# Fitting a nanobody to a bacterial CIA30 family protein

How does a binder grip a surface that mixes oily side chains, charged groups and strand backbone? Burying hydrocarbon is usually favorable, but a buried polar group needs a partner to replace the water it loses. That is the problem posed by this site on a bacterial CIA30 family protein, and our binder is a 114-residue nanobody.

Target sequence: MGGVSRETVALATIDGRRCVRLTGEVSLENNGGFIQMALDLNREGLLDASAYNGLRLLVRGNGEEYNVHLRTPDTVRPWQSYRASFSAPDEWQEVRLPFAEFQPYRLDTPLDVSRLRRLGLVAIGRPFQADLCVAEVSLY

Starting nanobody: QVQLVETGGGLVQPGGSLRLSCTASGFGSIMLYMTWYRQAPGKQRELVAVIGLVTPETNYTDSVRGRFTISRDNTKNMVYLQMNSLKPEDTAVYYCNVSGSRSWGQGTQVTVSS

Co-folded model of the target and the binder:
């Protein structure tokens, strides 16, 4: 079953900071289950981030490693993305991910930061309990 | 930077209704949730309602629960506040905000005649 990983995405307030919280159990059954929260980066089209160096996140987690997946019109298949990882400690921390650190997964087209469509904060790759709070996502 | 434009305010009788709109646009911040705040003369800005943009979860301050409804347009970066059964105590400048952004719009004045 492709949906054996179970997720909850909800608004929360943690230490007085409003955020979106992703929780759930990641399972590798059915060839690599994952859980995520996904964002359209521009509801009226594509986001042109060519004037910026990367993503800035304000996060709090449970000490696990998480991924950011970026999608563009070049990621035509569901499993294609551009990926970078970060660790999320159990205290609020700023994480910076330069666009240059995003690696293409299952495609050869370089990341076109002028045409960003979606961003996923993803728990994937191993069985674990995800608990990730995101208060801010911005460009730097 | 996020740019915020609030519209839809006006003068209304007690018991009346208004619908506020918030358009958010801009560079540099990704929208996780949107909030409505209000500020009456001589008072601090207070939370009114919040809606998640990742998940359509809503919440309200107690004084407006059951009377106000926050909603969003899934095809545009627009969020609405439907205000019913308005009271003189609802008189304020209403502001929207995106994910705790430090940028603010000009707000929209709501006046409930007493």
């Amino acid at each position: 079953m492709g949906g054996v990983s179970r997720e909850t995405v909800a608004l929360a307030t943690i230490d007085g900071r409003r955020c979106v919280r992703l929780t759930g159990e990641v399972s590798l059954e059915n060839n690599g289950g994952f859980i995520q929260m996904a964002l359209d980066l521009n509801r009226e089209g594509l986001l042109d981030a060519s004037a910026y160096n990367g993503l800035r996140l304000l996060v709090r987690g449970n000490g696990e490693e998480y991924n950011v997946h970026l999608r563009t019109p070049d990621t035509v298949r569901p499993w294609q993305s551009y990926r970078a990882s970060f660790s999320a400690p159990d205290e609020w921390q700023e994480v910076r991910l330069p666009f240059a650190e995003f690696q293409p997964y299952r495609l050869d087209t370089p990341l076109d930061v002028s045409r960003l469509r979606r961003l996923g904060l993803v728990a994937i790759g191993r069985p674990f309990q995800a608990d990730l709070c995101v208060a801010e996502v911005s460009l730097y | 930077q996020v740019q915020l434009v609030e519209t839809g305010g006006g003068l209304v009788q007690p018991g009346g209704s208004l619908r506020l709109s918030c358009t958010a646009s801009g560079f540099g911040s990704i929208m996780l949730y949107m909030t409505w705040y209000r500020q009456a003369p001589g008072k601090q800005r207070e939370l009114v309602a919040v809606i998640g943009l990742v998940t359509p979860e809503t919440n309200y301050t107690d004084s407006v629960r059951g009377r106000f409804t926050i909603s969003r347009d899934n095809t545009k970066n627009m969020v609405y506040l439907q205000m019913n059964s308005l009271k003189p105590e609802d008189t304020a400048v209403y502001y929207c905000n995106v994910s705790g952004s430090r940028s603010w719009g000009q707000g929209t004045q709501v006046t409930v005649s007493s």

Numbering runs sequentially along each chain, without an antibody scheme. Nothing here is measured: all structures and binding effects are computational predictions.

## Threonine 35 to tyrosine

Problem: After changing threonine 35 to tyrosine, how does the binder compare with the running best, our starting design?

Solution: It is predicted to bind far worse. Thr35, in CDR1, only grazes the target's Arg18, and the tyrosine variant yields no reliable docked structure. The ring may be too bulky here.

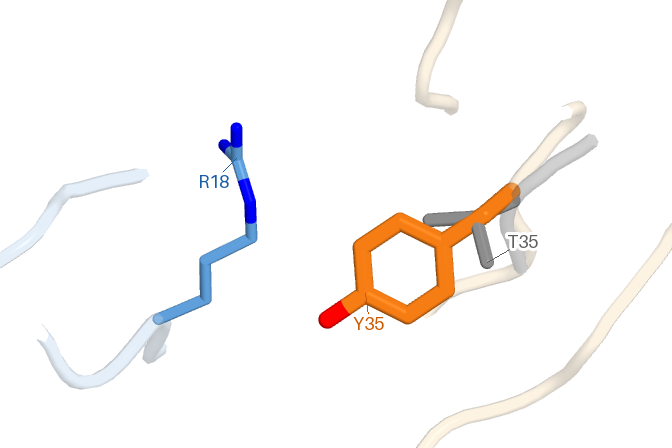
Threonine 35 to tyrosine near target Arg18, with the old side chain gray, the new one orange and target residues blue. Throughout, dashed lines are the polar contacts of just the one model drawn; a bond that most other predictions lack is treated as absent in the text.

## Valine 50 to tyrosine

Problem: Would exchanging the running best for the valine 50 to tyrosine variant improve our binder?

Solution: No, the prediction is a setback. Val50, in CDR2, rests against the target's Leu11 and Arg18. With tyrosine the placement becomes uncertain, suggesting that this space suits a compact hydrophobic group.

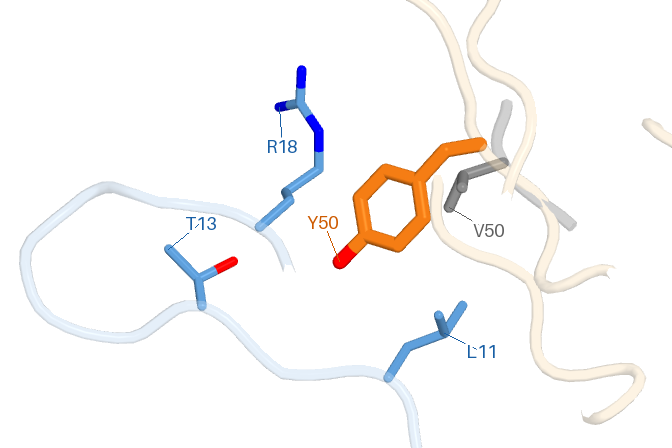
Valine 50 to tyrosine, with target Leu11, Thr13 and Arg18.

## Isoleucine 30 to proline

Problem: Would changing isoleucine 30 to proline make binding worse or better?

Solution: Far worse, by prediction. Ile30, in CDR1, nestles against the target's Leu39, Leu41 and Val137, and forms a backbone-to-backbone hydrogen bond with Val137. The proline variant has no dependable binding mode. Proline lacks an amide hydrogen and constrains the chain, so it may spoil both pairing and packing.

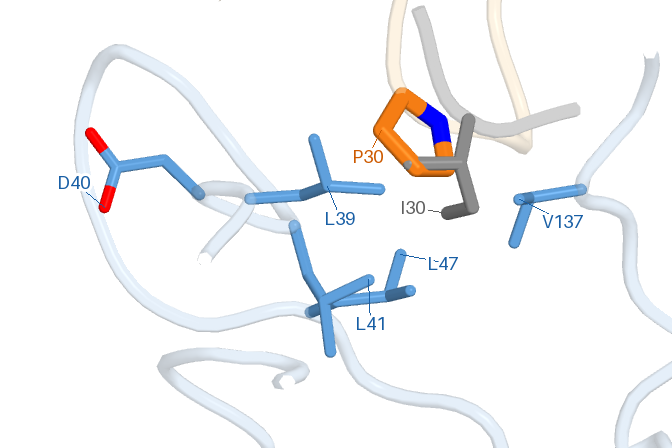
Isoleucine 30 to proline, with target Leu39, Leu41 and Val137 among the residues shown.

## Serine 29 to isoleucine

Problem: What verdict describes the binding consequence of changing serine 29 to isoleucine?

Solution: Improvement, as modelled, and this variant becomes the running best. Either side chain at this CDR1 position merely brushes the target's Val137 and Ser138. Meanwhile, a backbone hydrogen bond to target Arg43 passes from binder Leu53 to binder Asn74. These contacts do not clearly explain the gain.

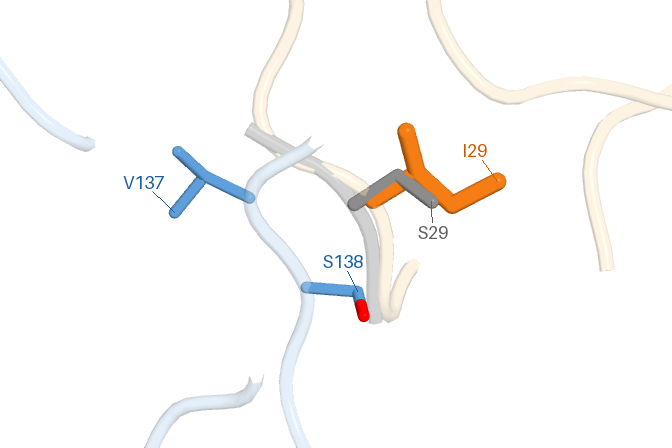
Serine 29 to isoleucine, with target Val137 and Ser138.

## Isoleucine 30 to asparagine

Problem: What does changing isoleucine 30 to asparagine do to affinity?

Solution: It sharply reduces predicted affinity. Asn30 keeps the backbone pairing with target Val137 and adds another hydrogen bond to that backbone, but loses isoleucine's hydrophobic packing. The binder shifts: its Ile29 and Leu32 gain contacts with target Leu139 and Val20, respectively, while its Gly28 loses a backbone bond to Leu139 and its Val50 leaves target Arg18. An extra hydrogen bond apparently cannot replace a well-fitted oily side chain.

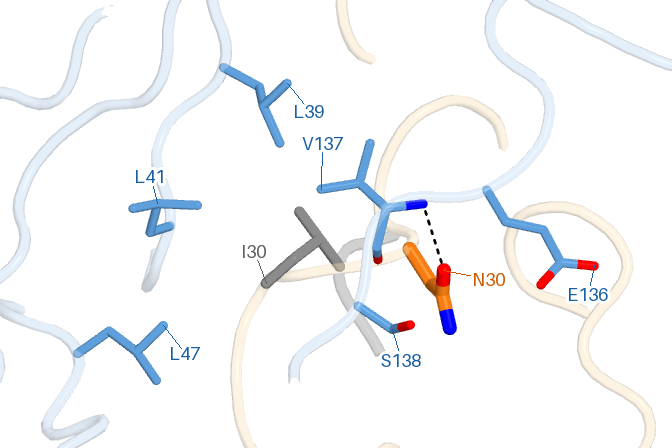
Isoleucine 30 to asparagine, with target Leu39, Leu41 and Val137 among the residues shown.

## Glycine 100 to asparagine

Problem: Is changing glycine 100 to asparagine good or bad news for binding?

Solution: Neither, according to the prediction, so glycine stays. Gly100, in CDR3, skims the target's Ala135 and Glu136. Asparagine hydrogen-bonds to the backbone of target Arg18, while binder Glu57 loses contact with target Ala10. The gain and loss may cancel.

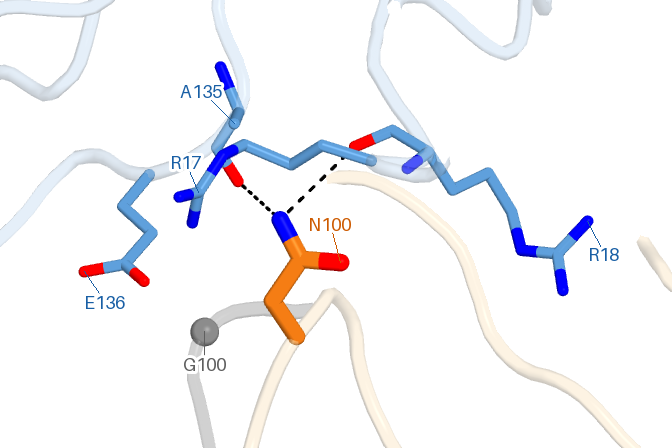
Glycine 100 to asparagine, with target Arg17, Arg18, Ala135 and Glu136.

## Tyrosine 33 to arginine

Problem: After changing tyrosine 33 to arginine, how does binding compare with the running best?

Solution: It is computed to be far worse. Tyr33, in CDR1, lies against the target's Leu11 and Arg18 and hydrogen-bonds to the Arg18 backbone. The arginine variant cannot be placed with confidence. Losing the ring probably matters, and a positive charge beside Arg18 could add to the cost.

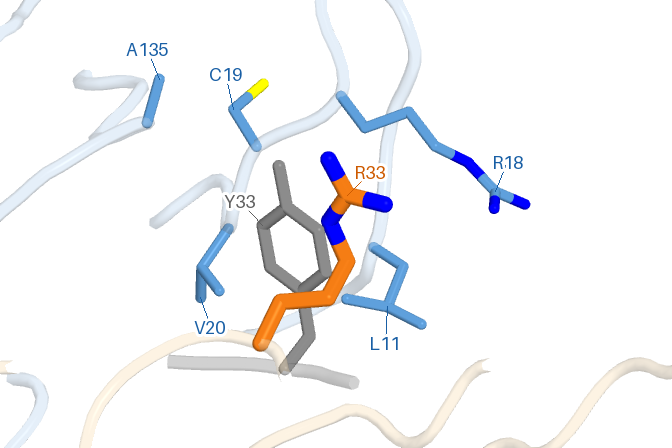
Tyrosine 33 to arginine, with target Leu11, Arg18, Cys19, Val20 and Ala135.

## Tyrosine 33 to asparagine

Problem: Would taking the tyrosine 33 to asparagine variant improve on the running best?

Solution: No, it is a large predicted setback, again without a reliable complex. Asparagine is neutral, so charge repulsion cannot explain both results. It is probably too short and polar to reproduce tyrosine's contacts with target Leu11 and Arg18.

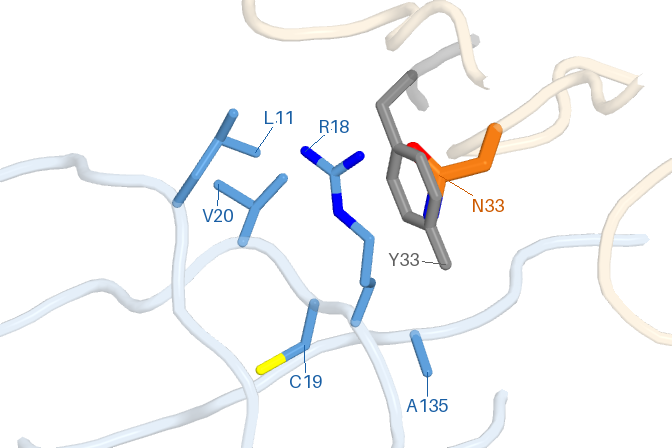
Tyrosine 33 to asparagine, with target Leu11, Arg18, Cys19, Val20 and Ala135.

## Glutamate 57 to aspartate

Problem: Would changing glutamate 57 to aspartate weaken or strengthen binding?

Solution: Neither is expected, and glutamate stays. Both acids at this CDR2 position touch target Leu11 and hydrogen-bond to its backbone. Aspartate gives up contact with target Ala10, while binder Thr55 gains packing and a hydrogen bond at target Val9. The shorter chain seems adequate.

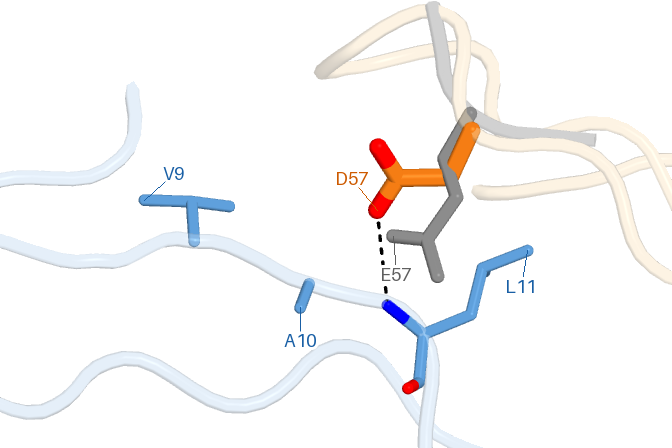
Glutamate 57 to aspartate, with target Val9, Ala10 and Leu11.

## Tyrosine 33 to glutamine

Problem: What follows for binding from changing tyrosine 33 to glutamine?

Solution: Decline, and the predicted drop is large. Glutamine reaches farther than asparagine, yet no trustworthy arrangement emerges. All three replacements remove the aromatic ring, which suggests that its broad contact with target Leu11 and Arg18, along with tyrosine's hydrogen bond, anchors the binder.

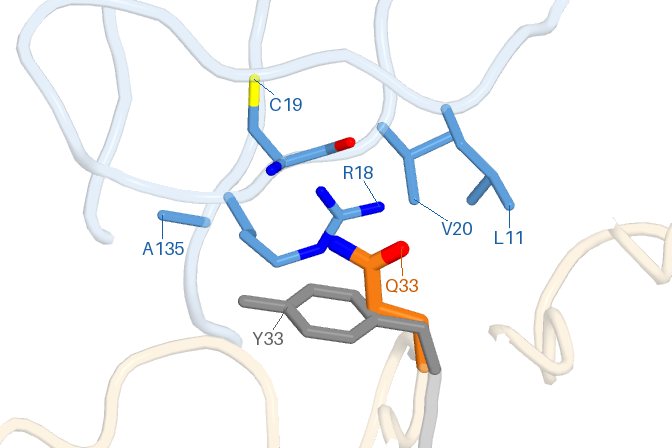
Tyrosine 33 to glutamine, with target Leu11, Arg18, Cys19, Val20 and Ala135.

## Threonine 55 to asparagine

Problem: What happens to affinity on changing threonine 55 to asparagine?

Solution: Predicted affinity rises, and the replacement joins Ile29 in the running best. Thr55, in CDR2, has only glancing contact with the target's Val9, Ala10 and Leu11. Asparagine settles against Val9 and hydrogen-bonds to its backbone. An amide suits a strand's polar edge, though these contacts need not be the cause of the gain.

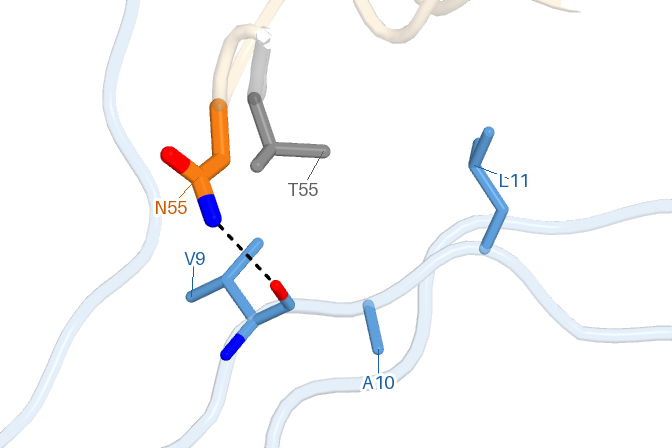
Threonine 55 to asparagine, with target Val9, Ala10 and Leu11.

## Glycine 52 to serine

Problem: Is changing glycine 52 to serine welcome or unwelcome news for binding?

Solution: Welcome, the prediction says, and serine is carried forward. Gly52, in CDR2, hardly reaches target Leu11, whereas serine sits against it. The small side chain plausibly fills a gap and may also steady the loop.

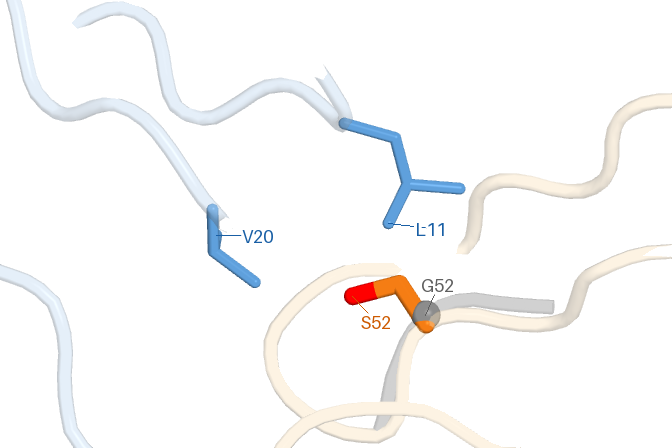
Glycine 52 to serine, with target Leu11 and Val20.

## Arginine 102 to lysine

Problem: After changing arginine 102 to lysine, how does the binder compare with the running best?

Solution: Modelled binding is comparable, so arginine stays. Arg102, in CDR3, forms a salt bridge with target Glu136 but also lies near the like charge of target Arg56. Lysine only grazes Glu136, perhaps shedding attraction and repulsion in similar measure.

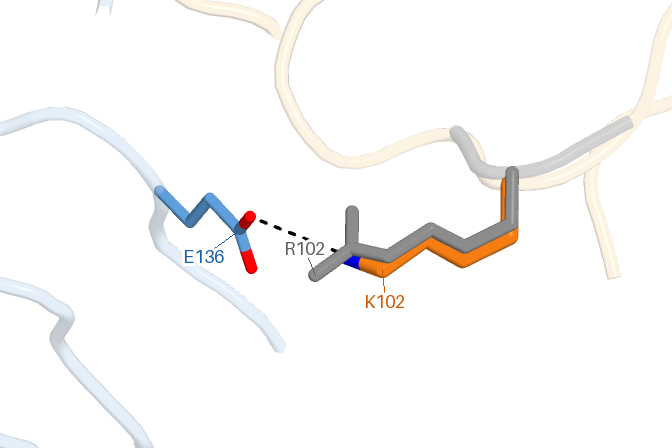
Arginine 102 to lysine, with target Glu136.

## Asparagine 55 to glycine

Problem: Would replacing the running best with the asparagine 55 to glycine variant be an advance?

Solution: No, it is predicted to be a sideways move, and asparagine stays. Glycine loses the hydrogen bond and most contact with target Val9, while binder Leu32 and Val54 gain packing on target Val20 and Leu39, respectively. That bond is therefore dispensable. The new packing may compensate, or both residues may suit the loop's bend better than branched threonine.

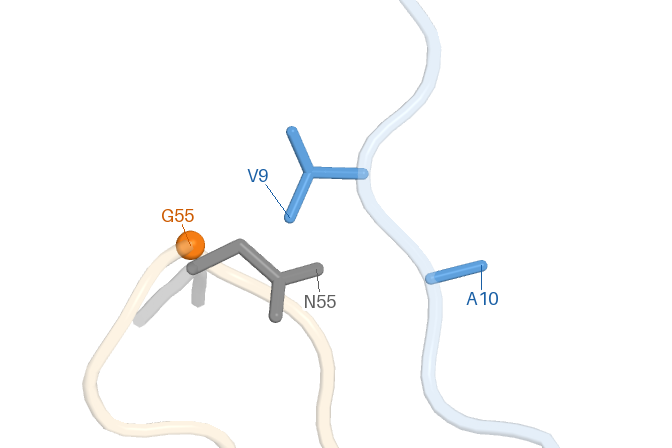
Asparagine 55 to glycine, with target Val9 and Ala10.

## Leucine 53 to aspartate

Problem: Would changing leucine 53 to aspartate make the binder worse or better?

Solution: Far worse, as computed. Leu53, in CDR2, lightly touches target Leu39. Aspartate forms a salt bridge with target Arg43, and binder Ile30 gains contact with target Leu139, but binder Asn74 loses its backbone bond to Arg43. The contacts hardly account for so large a drop; stripping water from the carboxylate may cost more than the bridge returns.

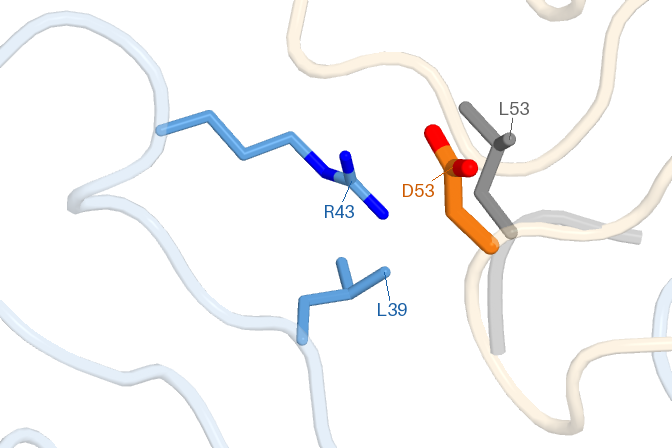
Leucine 53 to aspartate, with target Leu39 and Arg43.

## What this target wants from a binder

The best design carries serine 29 to isoleucine, glycine 52 to serine and threonine 55 to asparagine. Its interface is modelled with confidence, and it is predicted to bind far better than the start.

Final nanobody: QVQLVETGGGLVQPGGSLRLSCTASGFGIIMLYMTWYRQAPGKQRELVAVISLVNPETNYTDSVRGRFTISRDNTKNMVYLQMNSLKPEDTAVYYCNVSGSRSWGQGTQVTVSS

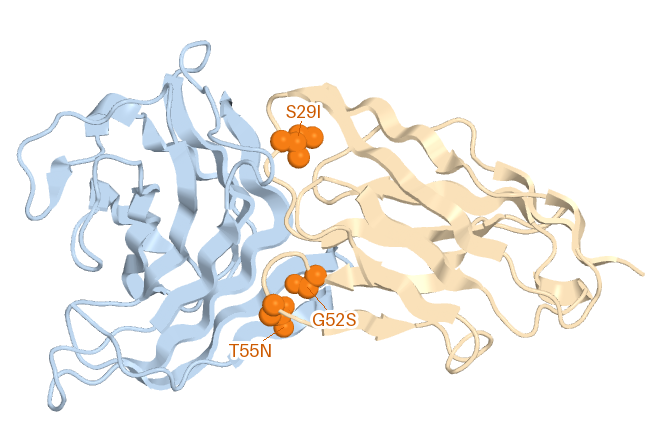
The final complex, with the target pale blue, the binder pale orange and the side chains that differ from the start as orange spheres.

The predictions favor a CDR1 that combines backbone pairing with hydrophobic packing. Binder Gly28 and Ile30 pair with target Leu139 and Val137, and position 30 appears to need an oily side chain as well. Binder Leu32, never varied, covers target Leu39 and Val134 through Val137. Isoleucine is preferred to serine at binder position 29, for unclear reasons.

Around target Leu11 and Arg18, the predictions favor the binder's aromatic Tyr33, compact Thr35 and Val50, and small Ser52. There is more freedom at binder position 55 (asparagine or glycine), 57 (either acid), 100 (glycine or asparagine) and 102 (arginine or lysine).

They argue against tyrosine at binder position 35 or 50, proline or asparagine at 30, flexible polar side chains at 33 and aspartate at 53. On this surface, a new hydrogen bond or salt bridge does not by itself signal better predicted binding.